# Minibinder mutations against a Lewinellaceae PIN domain protein

Target sequence: MNRLFVDTNIVLDLLGRRKEYPAAAELFSRADRGELEICVSALTFANANYILGRQLDRLAAVRVLRDLSLVVRVVDLSGRVVRLALNDNAFTDFEDSLQYYSALESDSEVIITRNQRDFTTSKLPVLSAGEYLNSQDKG

Starting binder, 91 residues: NELVKEIRELLKEFRKMLKDLKKKIGRRHPKIAILITAQAEIQAKKIKEKIEELEKNGDGESVEELKKKLKELEDKVDELVEKLKKERKKQ

Here is the predicted structure of the unmutated complex.
Amino acid sequence: MNRLFVDTNIVLDLLGRRKEYPAAAELFSRADRGELEICVSALTFANANYILGRQLDRLAAVRVLRDLSLVVRVVDLSGRVVRLALNDNAFTDFEDSLQYYSALESDSEVIITRNQRDFTTSKLPVLSAGEYLNSQDKG
Amino acid sequence: NELVKEIRELLKEFRKMLKDLKKKIGRRHPKIAILITAQAEIQAKKIKEKIEELEKNGDGESVEELKKKLKELEDKVDELVEKLKKERKKQ
């Protein structure tokens, strides 16, 4: 079973019906069916909580996140991940560095993001949700 | 009126969200369908806030029409949420 690390923006695309919603919805639907596994950083939950709390209310935000936790595997934000991220000067955004090392620690096969250029030094393949789906559906 | 036009567009998007939600329920994706209800909740709250803004400006006839349309969509969301709860209990 393929294991995908999905970054914060893809989760927000799903939850807020943003630009990449159609592809994000298909990915998460496949995970819901057990066809693939989606890993998400604990950092994504914190970011999503902040955004959803402003758009809805605090209790509704937690409810949505509880439902999300049933579809994805939450990757710990370990001290090791923090140390690796702090020492990697290739990332201009610290949160991207945290997510990258979380993806490695989860043994994910690919990173799914809208911003592939933010992961240019990645040892893992970095694809958009649409690119990944296309690669799986071609025979 | 620009605000009325904006609210009508938001209501149109709300209807599209409901169609998508119904489709997801029918395709047996109950967990992802629940996550999509968050979109509808966010949209409804945004519409309510803009209707309240319009109400402060004193446009009473447009406000009542828009409130009625929002209520109809909110009721449909409630029906779909109840259907989702029943689907989850079967699993």

The site on this PIN domain-containing protein was mostly helical. The binder's second helix lay across the target's Leu14, Leu15, Phe28, Leu56, Val64, Leu68 and Val71, bordered by the charged Asp32, Arg63 and Asp67. Its first helix met the target's Arg17 and Tyr21. All structures and changes in binding described here were computed, and none was measured.

## Trial 1: Asp20Glu/Gln39Met

The binder's Asp20 formed a salt bridge with the target's Arg17 and a hydrogen bond with Tyr21. Gln39 touched both and hydrogen-bonded to Arg17 and the target's Leu14 backbone. The double mutant ranked better and was carried forward. Glu20 kept both bonds and added packing against Tyr21, while Met39 settled against the target's Leu15. Extra nonpolar contact may have helped, but neither mutation could be credited alone.

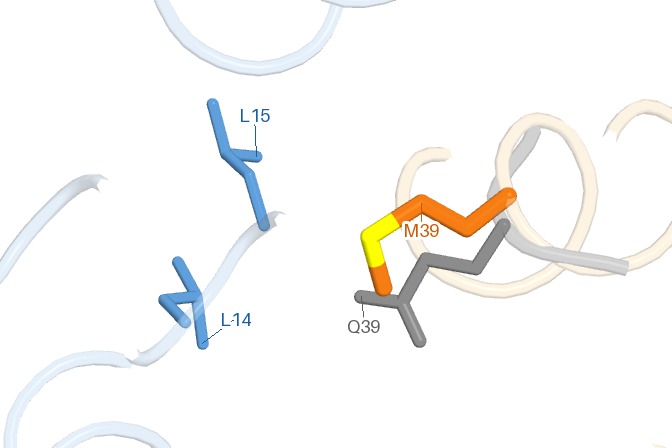
Gln39Met near the target's Leu14 and Leu15, with the old binder overlaid on the new pose, the old side chain gray, the new one orange and target residues blue. The close-ups each come from a single predicted structure, whose polar contacts are dashed; the text counts only contacts that most of the models share.

## Trial 2: Glu41Gln/Lys45Tyr

In the best design so far, Glu41 and Lys45 formed salt bridges with the target's Arg63 and Asp57, respectively. Replacing both was predicted to impair binding. The mutant could not be placed reliably, so the loss of two charge pairs was only a plausible cause.

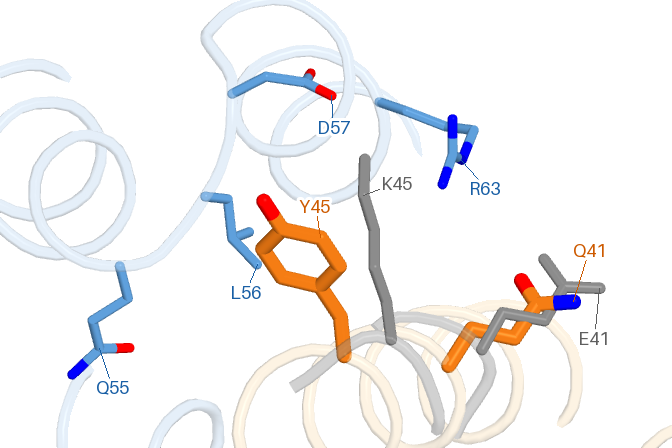
Glu41Gln/Lys45Tyr with the target's Gln55, Leu56, Asp57 and Arg63.

## Trial 3: Glu13Asp

Glu13, in the binder's first helix, only grazed the target's Arg17. Predicted affinity was lower with aspartate. The pose was uncertain, though a shorter side chain might reach the arginine less easily.

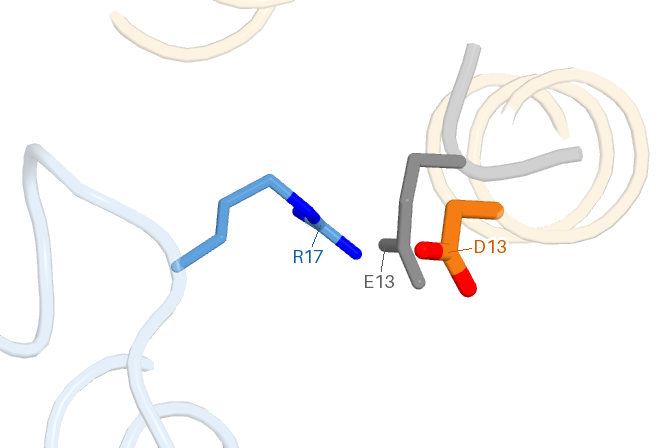
Glu13Asp beside the target's Arg17.

## Trial 4: Met17Trp

The binder's Met17 rested against the target's Arg17. With tryptophan there, the design ranked far worse. No dependable pose emerged; the rigid double ring may have been too bulky for a space that suited flexible methionine.

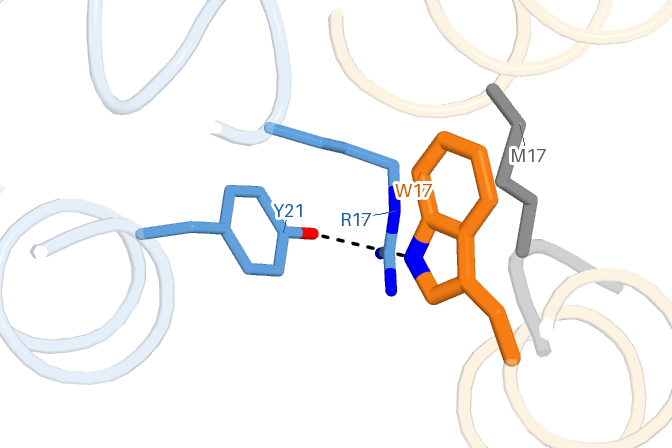
Met17Trp with the target's Arg17 and Tyr21.

## Trial 5: Arg28Gly

Arg28, in the loop between the binder's first two helices, had marginal contact with the target's Arg33. The predicted effect of glycine was negative. The binding mode became uncertain, and so slight a contact did not explain the result.

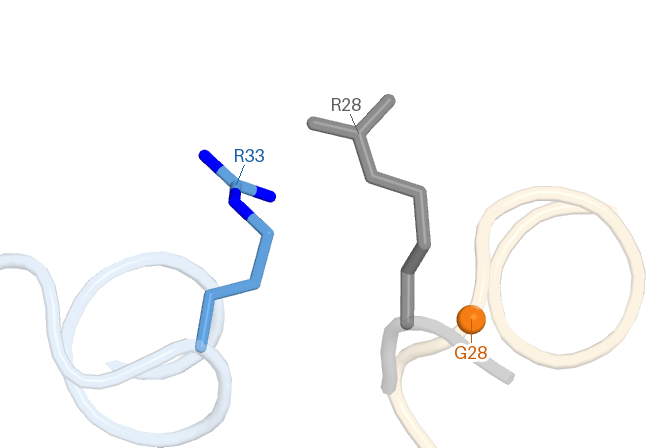
Arg28Gly near the target's Arg33.

## Trial 6: Glu41Pro

Glu41 paired with the target's Arg63 from within the binder's second helix. Proline was predicted to destabilize the complex, and the pose was unreliable. Like the earlier glutamine, it removed the negative charge, and it may also have distorted the helix.

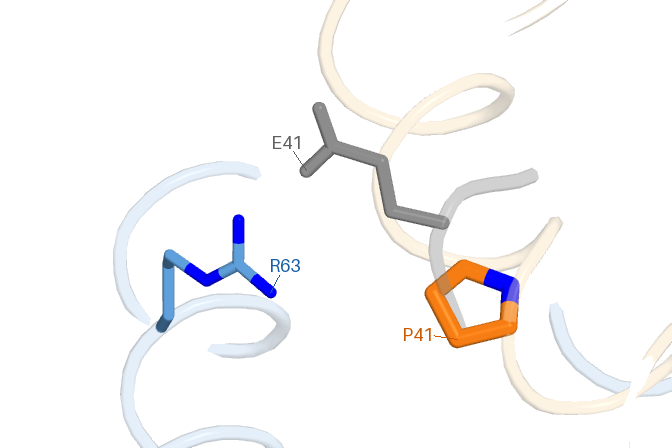
Glu41Pro opposite the target's Arg63.

## Trial 7: Ile32Met

Early in the second helix, the binder's Ile32 packed against the target's Phe28, Asp32 and Val71, with a backbone hydrogen bond to Asp32. The methionine variant ranked far better and became the best design so far. Met32 retained the Phe28 and Asp32 contacts, while the binder's Lys31 took over Val71 and Ile34 gained the target's Leu70. An unbranched, flexible side chain perhaps let this end of the helix seat more closely.

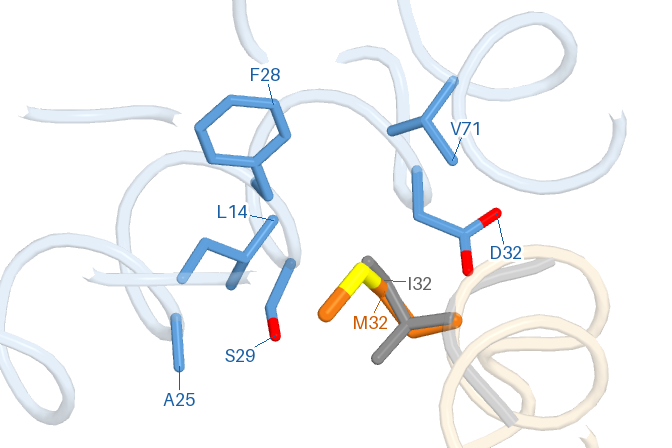
Ile32Met among the target's Leu14, Ala25, Phe28, Ser29, Asp32 and Val71.

## Trial 8: Met17Ala

The binder's Met17 still leaned on the target's Arg17. Predicted affinity was far lower with alanine. Ala17 scarcely reached the arginine, and the binder also lost a salt bridge from Glu13 to it and Ala38's contact with the target's Arg63. Together with the tryptophan result, this suggested a need for a side chain that is long but slender.

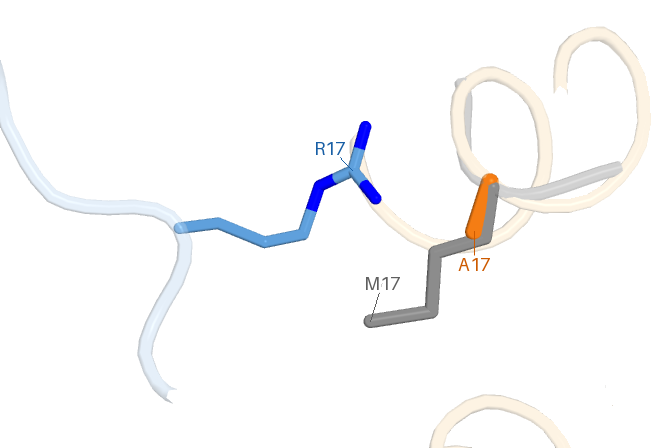
Met17Ala beside the target's Arg17.

## Trial 9: Pro30Lys

Pro30 began the binder's second helix and just brushed the target's Asp32. The lysine mutant ranked worse, despite a new backbone hydrogen bond to Asp32. The contacts did not account for this, but proline often suits a helix's first turn and may have held its shape.

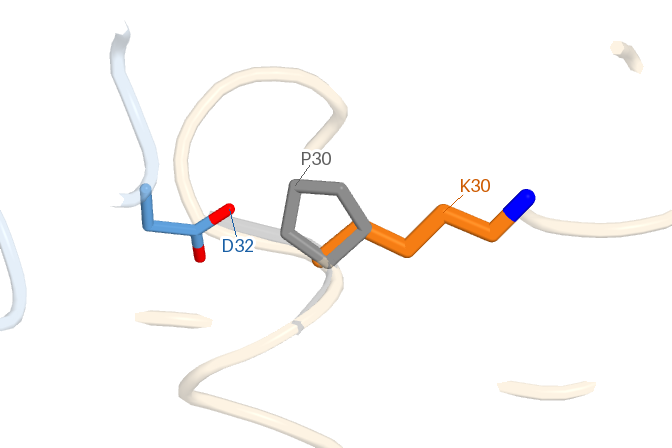
Pro30Lys near the target's Asp32.

## Trial 10: Lys45Glu

The binder's Lys45 formed a salt bridge with the target's Asp57. Reversing its charge left predicted affinity about the same, and lysine was retained. Glu45 made no lasting target contact, suggesting that this peripheral bridge contributed little.

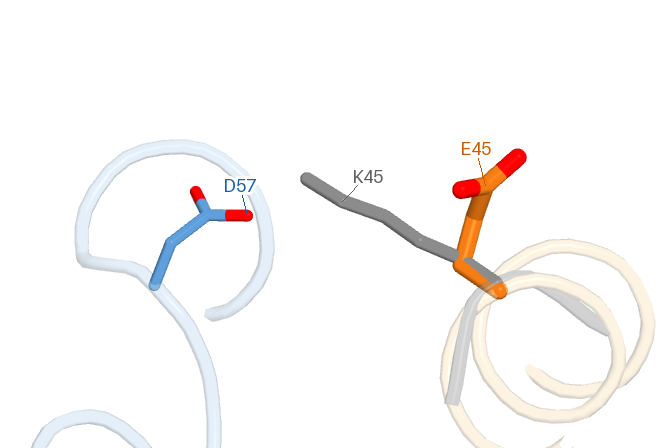
Lys45Glu near the target's Asp57.

## Trial 11: Lys24Arg/Leu35Val

Lys24, in the first helix, hydrogen-bonded to the target's Ser29. Leu35, in the second, nestled among the target's Leu15, Val64, Asp67 and Leu68. The pair of mutations was predicted to impair binding severely. Arg24 preserved the hydrogen bond, but Val35 kept only Asp67, and neighboring contacts shifted. An underfilled hydrophobic pocket was the likelier cause, although the mutations were not separated.

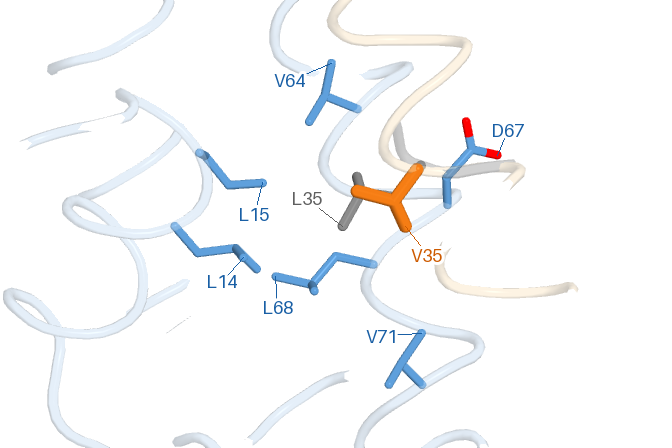
Leu35Val among the target's Leu14, Leu15, Val64, Asp67, Leu68 and Val71.

## Trial 12: His29Phe

His29, in the binder's loop, touched the target's Ser29 and Arg33 and hydrogen-bonded to the latter. Phenylalanine ranked about the same and was not kept. It packed against both residues and the target's Asp32, apparently without needing the hydrogen bond.

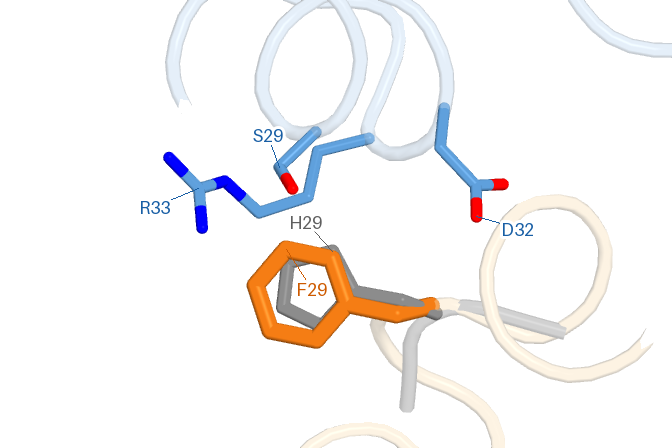
His29Phe with the target's Ser29, Asp32 and Arg33.

## Trial 13: Ala38Ser

Ala38, in the second helix, lay against the target's Arg63. The predicted effect of serine was neutral, so alanine stayed. Ser38 hydrogen-bonded to the target's Asp67, a gain perhaps offset by the cost of removing water from both polar groups.

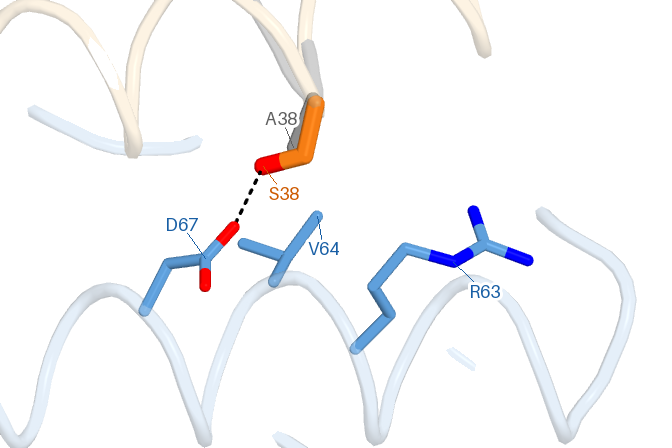
Ala38Ser with the target's Arg63, Val64 and Asp67.

## Trial 14: His29Gly

The binder's His29 supplied packing on the target's Ser29 and Arg33 and a hydrogen bond to Arg33. Removing its side chain made little difference to the ranking, and histidine remained. Gly29 hardly met the target, and the binder lost contacts with Leu70 and Val71, although its Arg28 gained a hydrogen bond to the Arg33 backbone. The ring seemed dispensable.

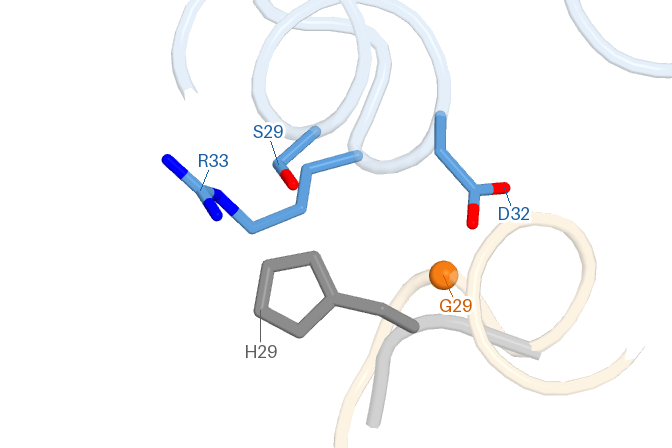
His29Gly near the target's Ser29, Asp32 and Arg33.

## Trial 15: Lys90Ala

Lys90, at the end of the binder's third helix, had no persistent target contact. Predicted affinity was essentially unchanged with alanine, which was not adopted. Ala90 likewise stayed clear of the interface, the probable reason for the indifference.

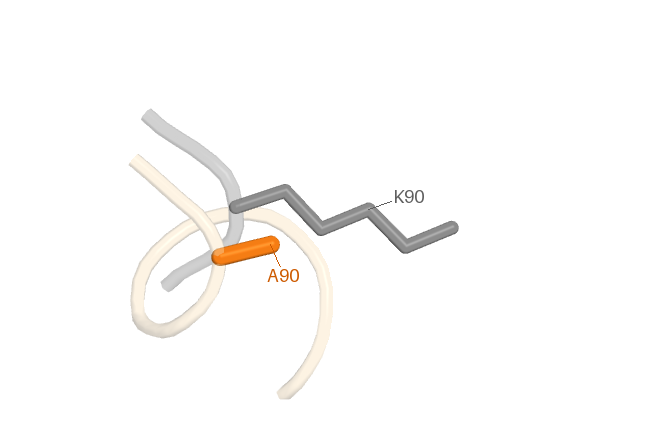
Lys90Ala, with no target residue close enough to draw.

## Trial 16: Ile42Phe

Ile42, farther along the second helix, packed against the target's Leu56 and Ala60. Phenylalanine was predicted to stabilize the complex and was carried forward. Phe42 kept both contacts and reached the target's Leu52, Gln55 and Val64. The binder's Ala38 moved from Arg63 to Val64 and Asp67, Lys45 gained Leu56, and Leu35 lost Leu15. The larger ring probably filled a mostly nonpolar hollow that isoleucine had only partly occupied.

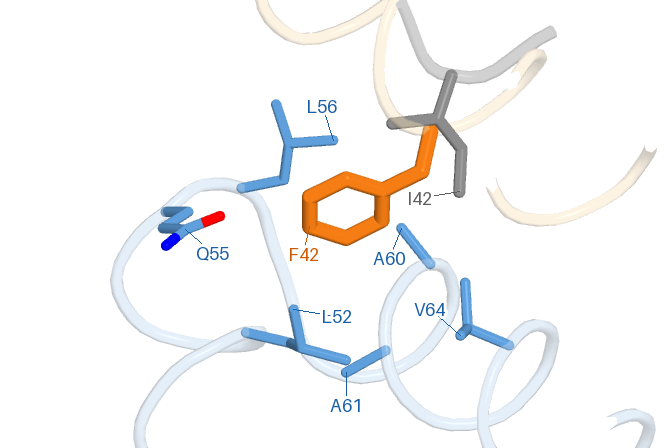
Ile42Phe among the target's Leu52, Gln55, Leu56, Ala60, Ala61 and Val64.

## Trial 17: His29Tyr

In the Phe42 design, His29 still packed on the target's Ser29 and Arg33 and hydrogen-bonded to Arg33. Tyrosine ranked level with it and was set aside. Tyr29 kept the packing without the bond, again pointing to a tolerant position.

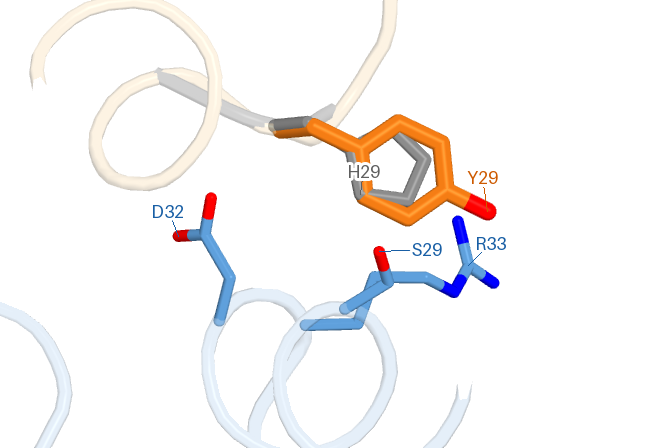
His29Tyr with the target's Ser29, Asp32 and Arg33.

## Trial 18: Ile34Tyr/Lys45Glu

The binder's Ile34 lay against the target's Asp67 and Leu70, while Lys45 touched Leu56 and paired with Asp57. The combined predicted effect was negative. Tyr34 lost Leu70 and only skimmed Asp67; Glu45 kept Leu56 but lost the salt bridge. Since Lys45Glu alone had been neutral, a poorly fitting tyrosine was the likelier cause, though that comparison predated Phe42.

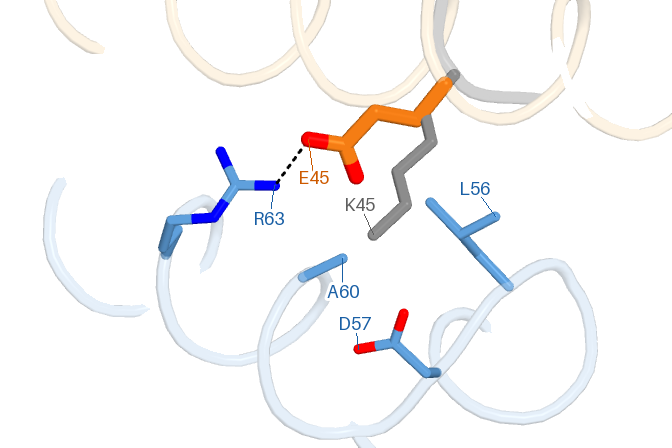
Lys45Glu with the target's Leu56, Asp57, Ala60 and Arg63.

## Trial 19: Glu20Asp/Arg28Gly

The binder's Glu20 bonded to the target's Arg17 and Tyr21 and packed on the tyrosine. Arg28 rested against the target's like-charged Arg33. The double mutant ranked about the same and was not kept. Asp20 preserved both bonds without the packing, and Gly28 lost contact. Arg28Gly alone had ranked worse in an earlier design, so its effect apparently depended on context.

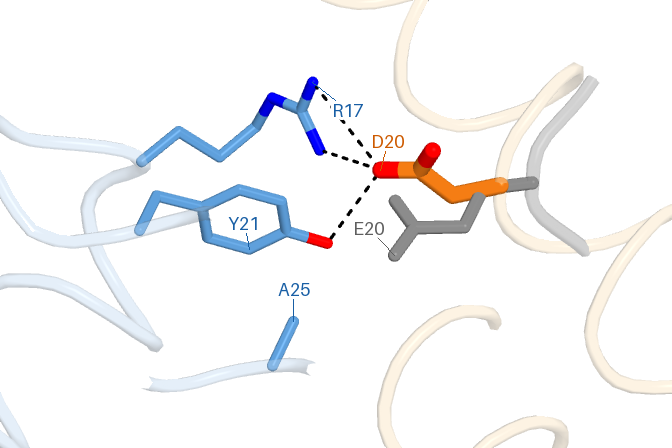
Glu20Asp with the target's Arg17, Tyr21 and Ala25.

## The resulting design

The best design overall came from trial 16 and carried Asp20Glu/Ile32Met/Gln39Met/Ile42Phe. It ranked far better than the start, with a confidently predicted interface.

Final sequence: NELVKEIRELLKEFRKMLKELKKKIGRRHPKMAILITAMAEFQAKKIKEKIEELEKNGDGESVEELKKKLKELEDKVDELVEKLKKERKKQ

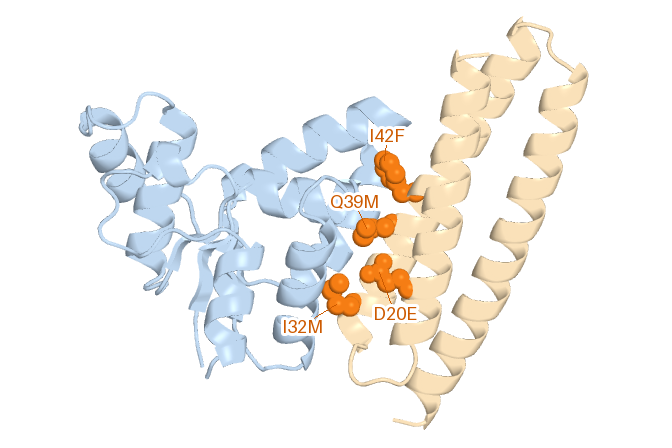
The final complex, with the target pale blue, the binder pale orange and side chains that differ from the start as orange spheres.

## What this target wants from a binder

The predictions favored a well-fitted hydrophobic face on the binder's second helix: flexible methionine at 32 against the target's Phe28, and phenylalanine at 42 between Leu52, Leu56 and Val64. Leu35, Ile34 and Met39 completed that face, though their support came only from paired mutations.

Around the target's Arg17, the predictions favored the binder's Met17 over both smaller and bulkier residues, and glutamate over aspartate at 13. Either acid made the polar bonds at 20. Glu41, opposite the target's Arg63, and Pro30 also appeared worth keeping.

Binder positions 29 and 90 tolerated the substitutions tried, as did 38 with serine and 45 with glutamate. The predictions argued against resizing Met17, placing proline within the contact helix at 41 and, less certainly, shortening Leu35 or enlarging Ile34. An added hydrogen bond did not by itself raise predicted affinity.